Designing a minibinder against a bacterial nitrogen fixation protein

Target sequence: MAEQLIAVAVANDGTIAAHAGRALQWQVYAILGEAAPCLAWTLDLTRFGCLHEWHVRGDGDRHPLHFVDIAVAASAGEGVRRRLQQRETELITTREADPIQAITAYLEGSLPKGLPHEKVACHSH

Starting binder: MSEKEEKRLEFLEKFEKYLKKLDEILQEIENSKDKKEIKKKLEEYINILKELDKLSQKYQKYLLDEDLLEIYEVHAELHKEARKANKKIKRQ

A model of the two together, with the target as the first chain:
Amino acid sequence: MAEQLIAVAVANDGTIAAHAGRALQWQVYAILGEAAPCLAWTLDLTRFGCLHEWHVRGDGDRHPLHFVDIAVAASAGEGVRRRLQQRETELITTREADPIQAITAYLEGSLPKGLPHEKVACHSH
Amino acid sequence: MSEKEEKRLEFLEKFEKYLKKLDEILQEIENSKDKKEIKKKLEEYINILKELDKLSQKYQKYLLDEDLLEIYEVHAELHKEARKANKKIKRQ
Repeated sequence: MAEQLIAVAVANDGTIAAHAGRALQWQVYAILGEAAPCLAWTLDLTRFGCLHEWHVRGDGDRHPLHFVDIAVAASAGEGVRRRLQQRETELITTREADPIQAITAYLEGSLPKGLPHEKVACHSH
Repeated sequence: MSEKEEKRLEFLEKFEKYLKKLDEILQEIENSKDKKEIKKKLEEYINILKELDKLSQKYQKYLLDEDLLEIYEVHAELHKEARKANKKIKRQ
């Protein structure tokens, strides 16, 4: 129950990033028993491509986010959510801005729901 | 040799030593039926894993992309093994 890997998309200011598919910075927290969440590692997807880029390329190769149990962002597109779920990574959205607060609230069952996916951010112009 | 290459090789050597130790502990847990022994071994495993996570985070900027992807996968696998061991304690 409490032993999970939770990746949280983060913006430059350390708050939870707006879009899971476009986020390049993620913080992976380990939940080991009843201990507080511990930052286990950080992911800089600049080297690997964000989830959207991986999805569009369609190469099917491993992506760092396939290895975690839960991914957290403020919003996410349906395609990104579906692909993560196919690899057994649950995508959760929340309007909570702080990664630690979001993880704590999730574990307690009180996490605020996320925002609708912003269609302007998904357009290719 | 460049500083980046020296740091990469230093990390890979340390990483291998950590993996051997963690694997030894997992074998001891797998072979044990004593909940107290398993709990003690799991605490040791978790402490070493936290040390490895910190080391990997410190050195990741020196790694090749392929190395780093494998490191992420191994870290996730090592954490999953901690989950399995913890379930063994709670089930028994």

The structures and binding effects described here were computed rather than measured, so however plausible, they remain predictions.

1. The first step was E73→K, in the binder's third helix. E73 formed a salt bridge with target R62 and packed against target F67. The predictions suggested that the mutation left the binder about as potent as its parent, the best design so far, and it was not kept. Lysine still lay against F67 but put a positive charge near R62. Elsewhere, binder Q57 gained a hydrogen bond to target T42, and binder R83 reached target L32. Either the salt bridge was worth little or these gains offset its loss.

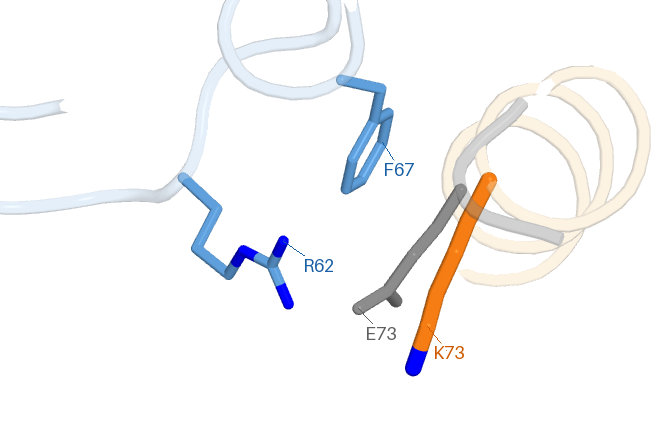
E73→K beside target R62 and F67, with the old side chain in gray, the new one in orange and target residues in blue. The close-ups each come from a single predicted structure, whose polar contacts are dashed; the description keeps to bonds found in a majority of the models.

2. L69→N changed a third-helix leucine that rested on target F48, R62 and P64. The binder bearing it was predicted to stick less well than the parent. Asparagine retained only F48, and binder D65 stopped packing against target R47. A small polar amide was probably a poor cover for the nonpolar rings of F48 and P64.

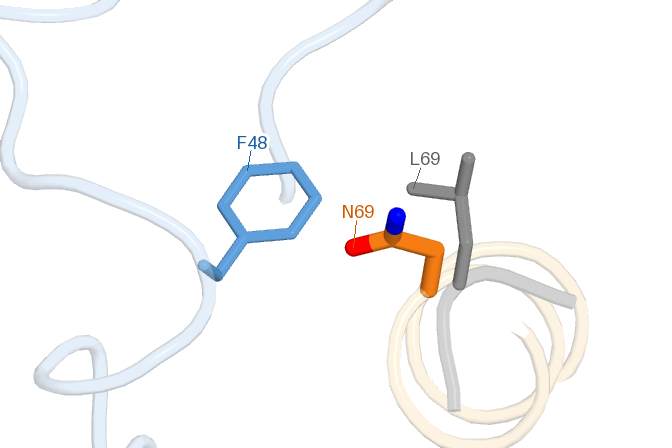
L69→N near target F48, with the old binder laid onto the new pose.

3. L69→Q put a longer amide in place of the same leucine, against target F48, R62 and P64. With this mutation, binding was expected to be poorer. Glutamine also held only F48, and binder Y72 lost touch with target W41. New hydrogen bonds from the binder to target T42 and D44 did not make up the difference. Extra length apparently could not replace leucine's hydrophobic tip.

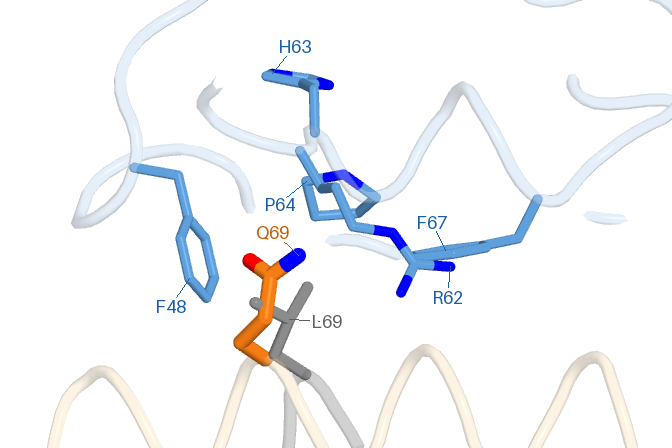
L69→Q among target F48, R62, H63, P64 and F67.

4. L69→A trimmed the side chain that met target F48, R62 and P64 to a methyl group. This made the binder far less potent than the parent in the predictions. The variant could not be placed on the target with confidence, so its contacts were unknown. Taken together, the substitutions suggested that position 69 needed both bulk and nonpolar character, and leucine stayed.

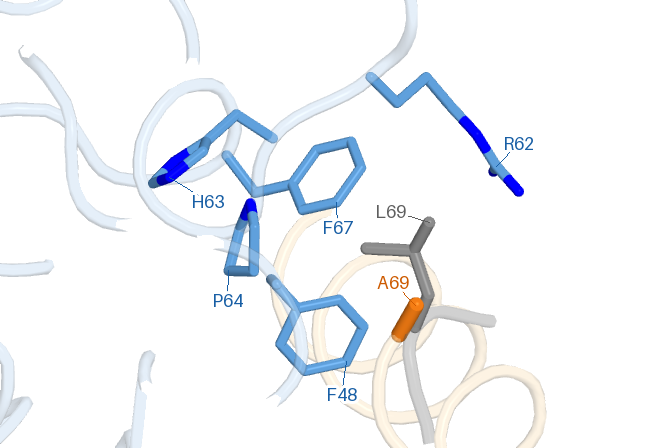
L69→A with target F48, R62, H63, P64 and F67, the variant laid onto the earlier design's pose.

5. D65→S altered an aspartate at the start of the third helix that packed against target R47 and formed a salt bridge with it. The serine variant was predicted to stick about as well as the parent, which remained unchanged. Serine only grazed target R47 and F48, while binder K90 picked up a salt bridge to target E3. The original charge pair may have been dispensable, as those exposed to water often are, or the new one may have compensated.

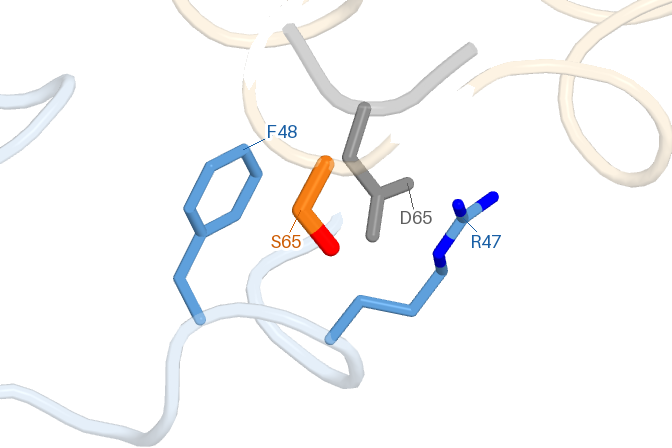
D65→S beside target R47 and F48.

6. L64→Y lay in the loop before the third helix, where leucine made only glancing contact with target R47. Modelled binding was comparable, and the mutation was dropped. Tyrosine made no more of R47 than leucine had, so the larger ring presumably found no additional surface to cover.

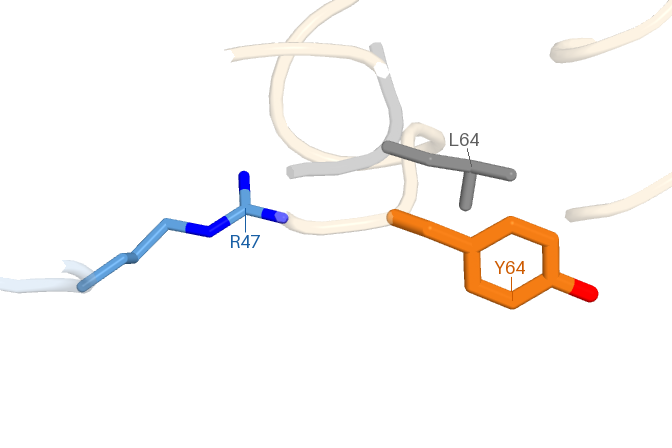
L64→Y near target R47.

7. D53→F replaced an aspartate in the second helix that lay against target A40. The mutation made the binder far more potent in the predictions, and this design became the parent. Phenylalanine covered target A30 as well as A40. Around it, binder K50 settled on target L32, and binder Q57 packed against A40 and hydrogen-bonded to the backbone of target L39. Alanines on a strand offer a low, nonpolar surface with nothing to balance a charge. The ring probably filled the space above them while sparing the cost of stripping water from a carboxylate.

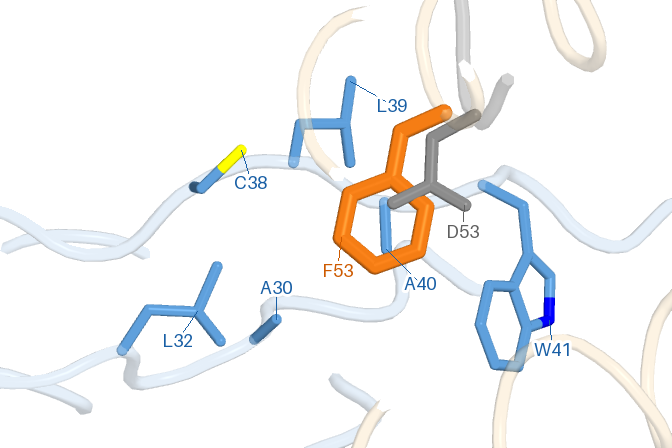
D53→F over target A30, L32, C38, L39, A40 and W41.

8. Y72→F removed the hydroxyl from a third-helix tyrosine. In the new parent, Y72 sat among target W41, L43, F48, P64 and F67 and hydrogen-bonded to the backbone of target T42. The variant was predicted to stick far less well, so tyrosine stayed. Phenylalanine kept most of the packing but lost F48 and the hydrogen bond. Binder Q57 also let go of target L39 and A40, and new packing by binder L69 and I71 did not compensate. The hydroxyl likely fixed the ring in position and satisfied a backbone group that would otherwise be buried without a partner.

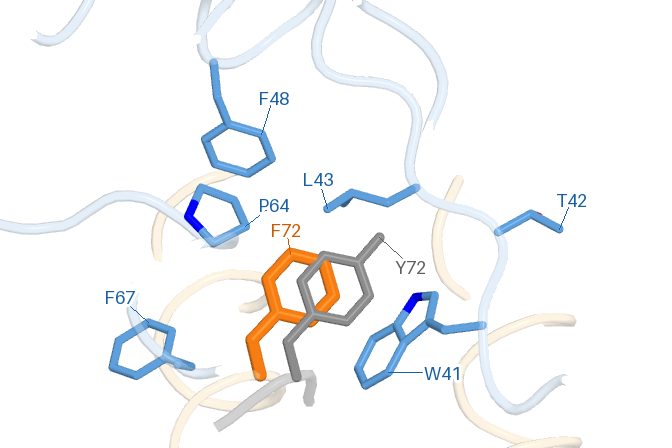
Y72→F among target W41, T42, L43, F48, P64 and F67.

9. E70→T changed a third-helix glutamate that had no consistent contact with the target. Binding was expected to be much the same, and the parent was retained. Threonine merely brushed target R62, apparently too lightly to matter.

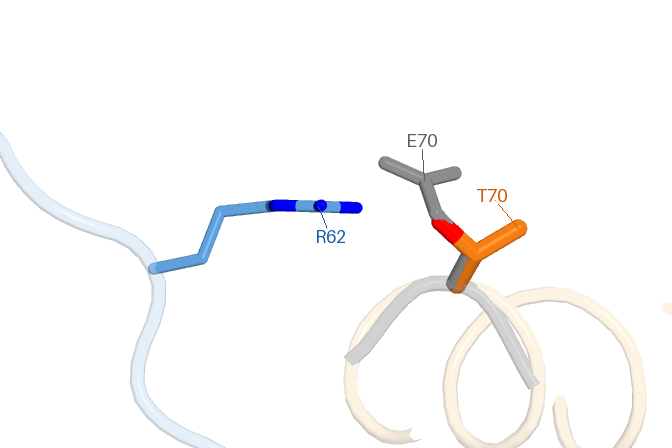
E70→T near target R62.

10. E70→K reversed the charge of that same non-contacting residue. The computed potency was again about equal to the parent's, and the mutation was set aside. Lysine found no lasting partner either. Acidic, neutral and basic residues all served here, as one would expect of a position facing mostly water.

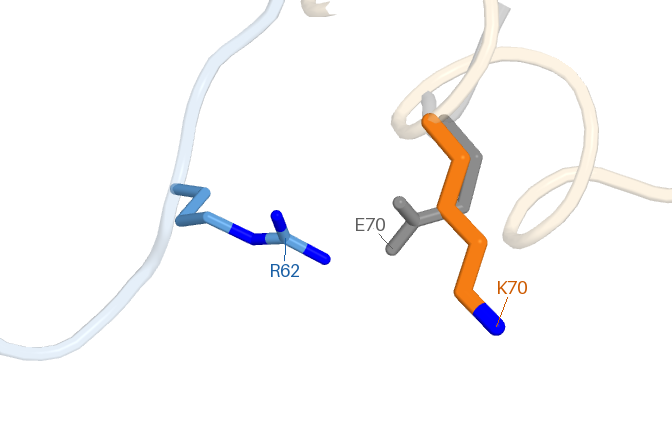
E70→K with target R62 nearby.

11. R83→K fell late in the third helix. Arginine packed against target E3, hydrogen-bonded to its backbone and formed a salt bridge with target D69. The lysine variant was predicted to hold on about as well as the parent and was not adopted. It kept the packing on E3 but neither polar interaction, which suggested that those bonds added little net strength.

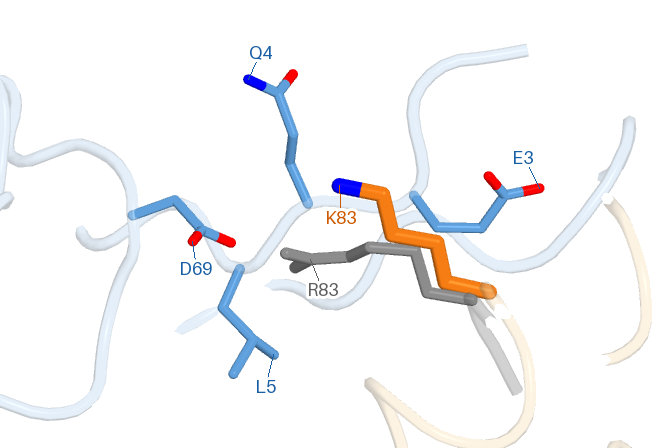
R83→K beside target E3, Q4, L5 and D69.

12. L49→M altered a second-helix leucine that only skimmed target L32. With this mutation, predicted binding was poorer, and leucine stayed. Methionine made no stable contact. Binder K50 lost target L32, binder F53 lost target A30, and binder Q57 lost its hydrogen bond to target L39, although binder Q60 gained a backbone hydrogen bond with target R47. Leucine may have mattered mainly by holding its neighbours in place.

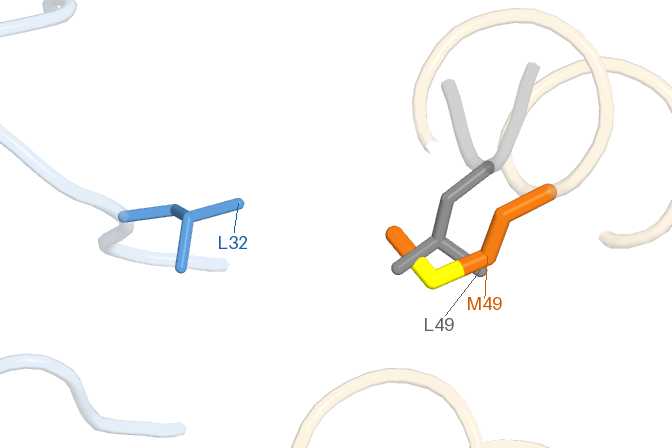
L49→M near target L32.

13. F53→W enlarged the ring that covered target A30 and A40. In the predictions this left the binder about equally potent, so phenylalanine was retained. Tryptophan kept both alanines and reached target W41. Binder Q57 traded target L39 and A40 for hydrogen bonds to target T42, and binder Q60 made a backbone hydrogen bond with target R47. The site seemed to accept a larger aromatic group without rewarding it.

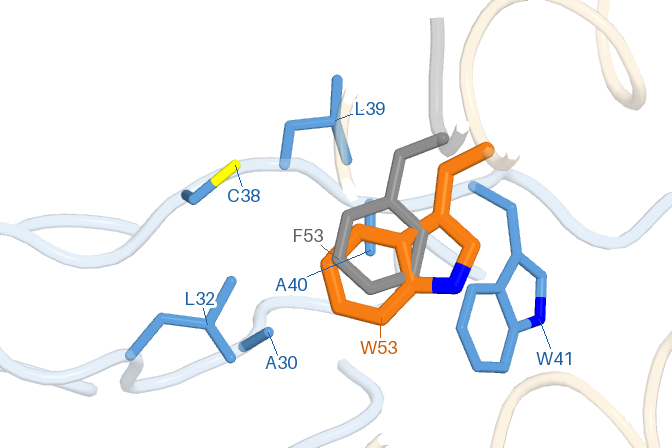
F53→W over target A30, L32, C38, L39, A40 and W41.

14. F53→M exchanged the ring on target A30 and A40 for a flexible nonpolar chain. The binder bearing it was predicted to stick far less well than the parent, and it was discarded. Methionine left both alanines and touched only target W41. Binder Q57 lost its hydrogen bonds to the backbone of target L39 and A40, and binder H79 came away from target E3. Being hydrophobic was evidently not enough. The broad, rigid face shared by phenylalanine and tryptophan was probably what suited this patch.

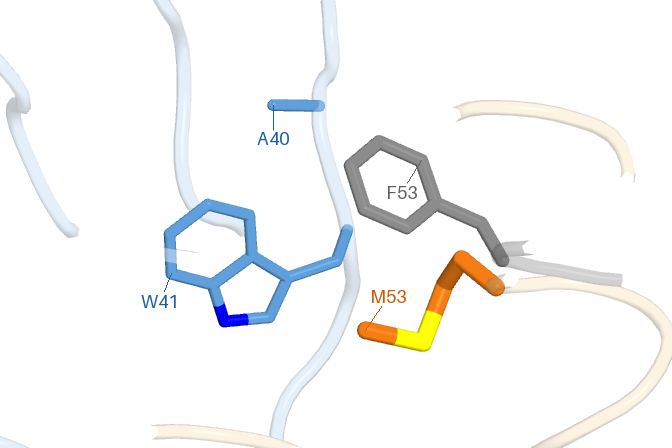
F53→M near target A40 and W41, with the old binder laid onto the new pose.

15. E73→D shortened the glutamate that paired with target R62 and lay against target F67. Binding was expected to be poorer, and glutamate stayed. Aspartate still touched F67 but formed no salt bridge. Binder F53 gained target W41, and binder Q57 shifted from target L39 and A40 to T42, much as in step 13. Since lysine had also broken the salt bridge without a predicted cost, albeit in an earlier parent, that loss was an incomplete explanation. A longer side chain may have fitted F67 better, and aspartate also supports helices less well than glutamate or lysine.

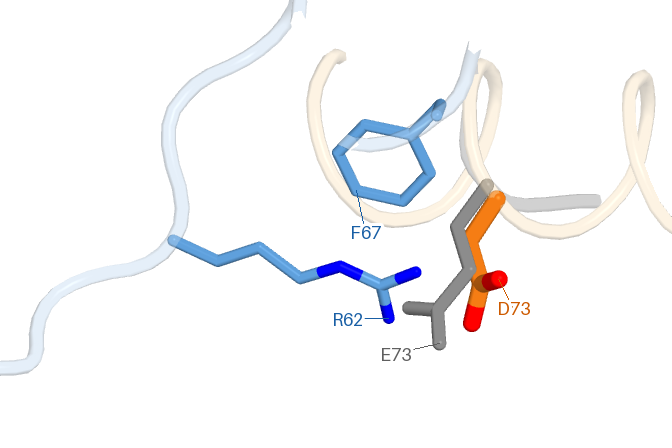
E73→D beside target R62 and F67.

16. H79→V replaced a third-helix histidine that packed against target E3, Q4, L5 and L32 and hydrogen-bonded to the backbone of target Q4 and I31. The mutation made the binder more potent in the predictions, and it was carried forward in the new parent. Valine packed on the same residues without the hydrogen bonds, so the contacts alone did not explain the gain. A compact nonpolar group may have suited the two leucines better, and histidine's bonds may not have repaid the cost of burying a polar ring.

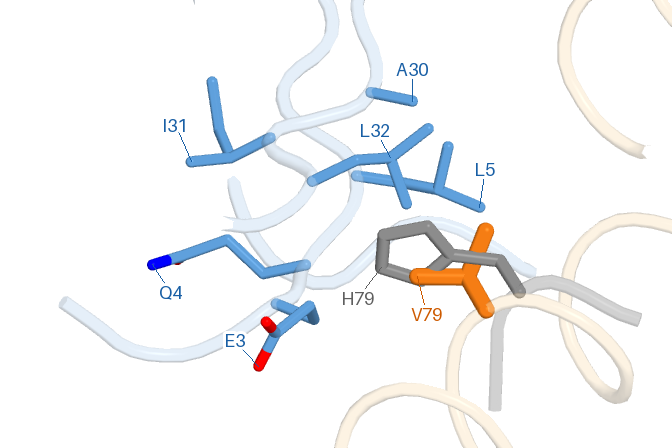
H79→V among target E3, Q4, L5, A30, I31 and L32.

17. S56→A changed a second-helix serine that had no regular contact with the target. The variant was predicted to stick about as well as the parent and was not kept. Alanine did not engage the target either, and its greater preference for helices brought no evident benefit.

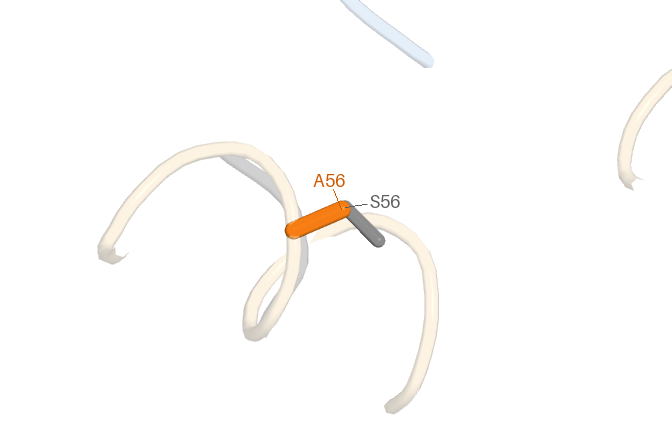
S56→A, with no target residue close enough to be drawn.

18. L63→M lay in the loop between the second and third helices, where the binder's backbone hydrogen-bonded to target R47. Modelled binding was comparable, and the parent stood. Methionine preserved the bond, presumably because a main-chain interaction depends little on the side chain attached.

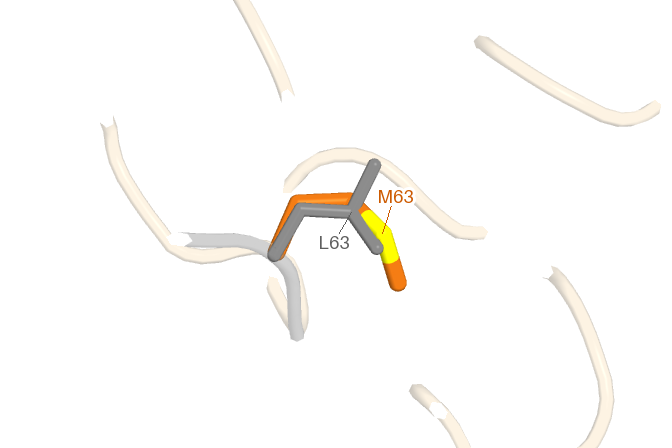
L63→M, with no target residue near enough to be shown.

The best design overall carried D53→F + H79→V. It was predicted to bind far better than the starting binder, and its interface was modelled with confidence.

Final binder: MSEKEEKRLEFLEKFEKYLKKLDEILQEIENSKDKKEIKKKLEEYINILKELFKLSQKYQKYLLDEDLLEIYEVHAELVKEARKANKKIKRQ

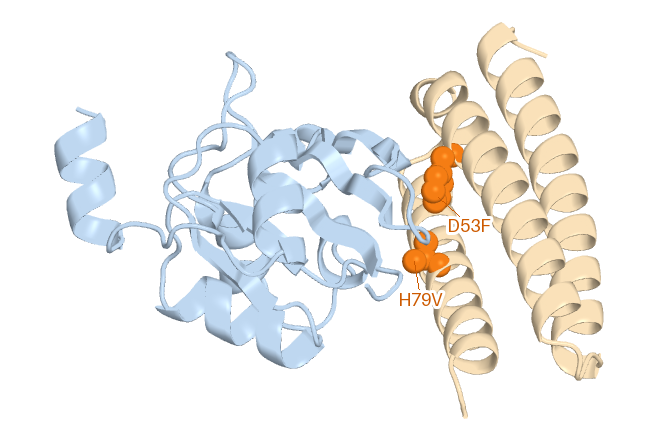
The whole final complex, with the target in pale blue, the binder in pale orange and the side chains that differ from the start as orange spheres.

Against this target, the predictions favored well-fitted nonpolar packing supported by hydrogen bonds to the target's backbone. Binder position 53 wanted an aromatic ring over target A30 and A40, with phenylalanine and tryptophan about equal. Position 72 wanted tyrosine, its ring among target W41, L43, F48, P64 and F67 and its hydroxyl available to the backbone near T42. Position 69 wanted a bulky hydrophobic side chain such as leucine against target F48 and P64. At position 79, compact valine was preferred to histidine beside target L5 and L32. Binder Q57 accompanied the favored designs along target L39 to T42, though it was never mutated itself.

The substitutions to avoid, by the same predictions, were aspartate or methionine at 53, phenylalanine at 72, amides or alanine at 69, methionine at 49 and aspartate at 73. The changes tried at binder positions 56, 63, 64, 65, 70 and 83 made little difference. Individual salt bridges could be given up at little predicted cost, whereas the fit at 53, 69 and 72 could not.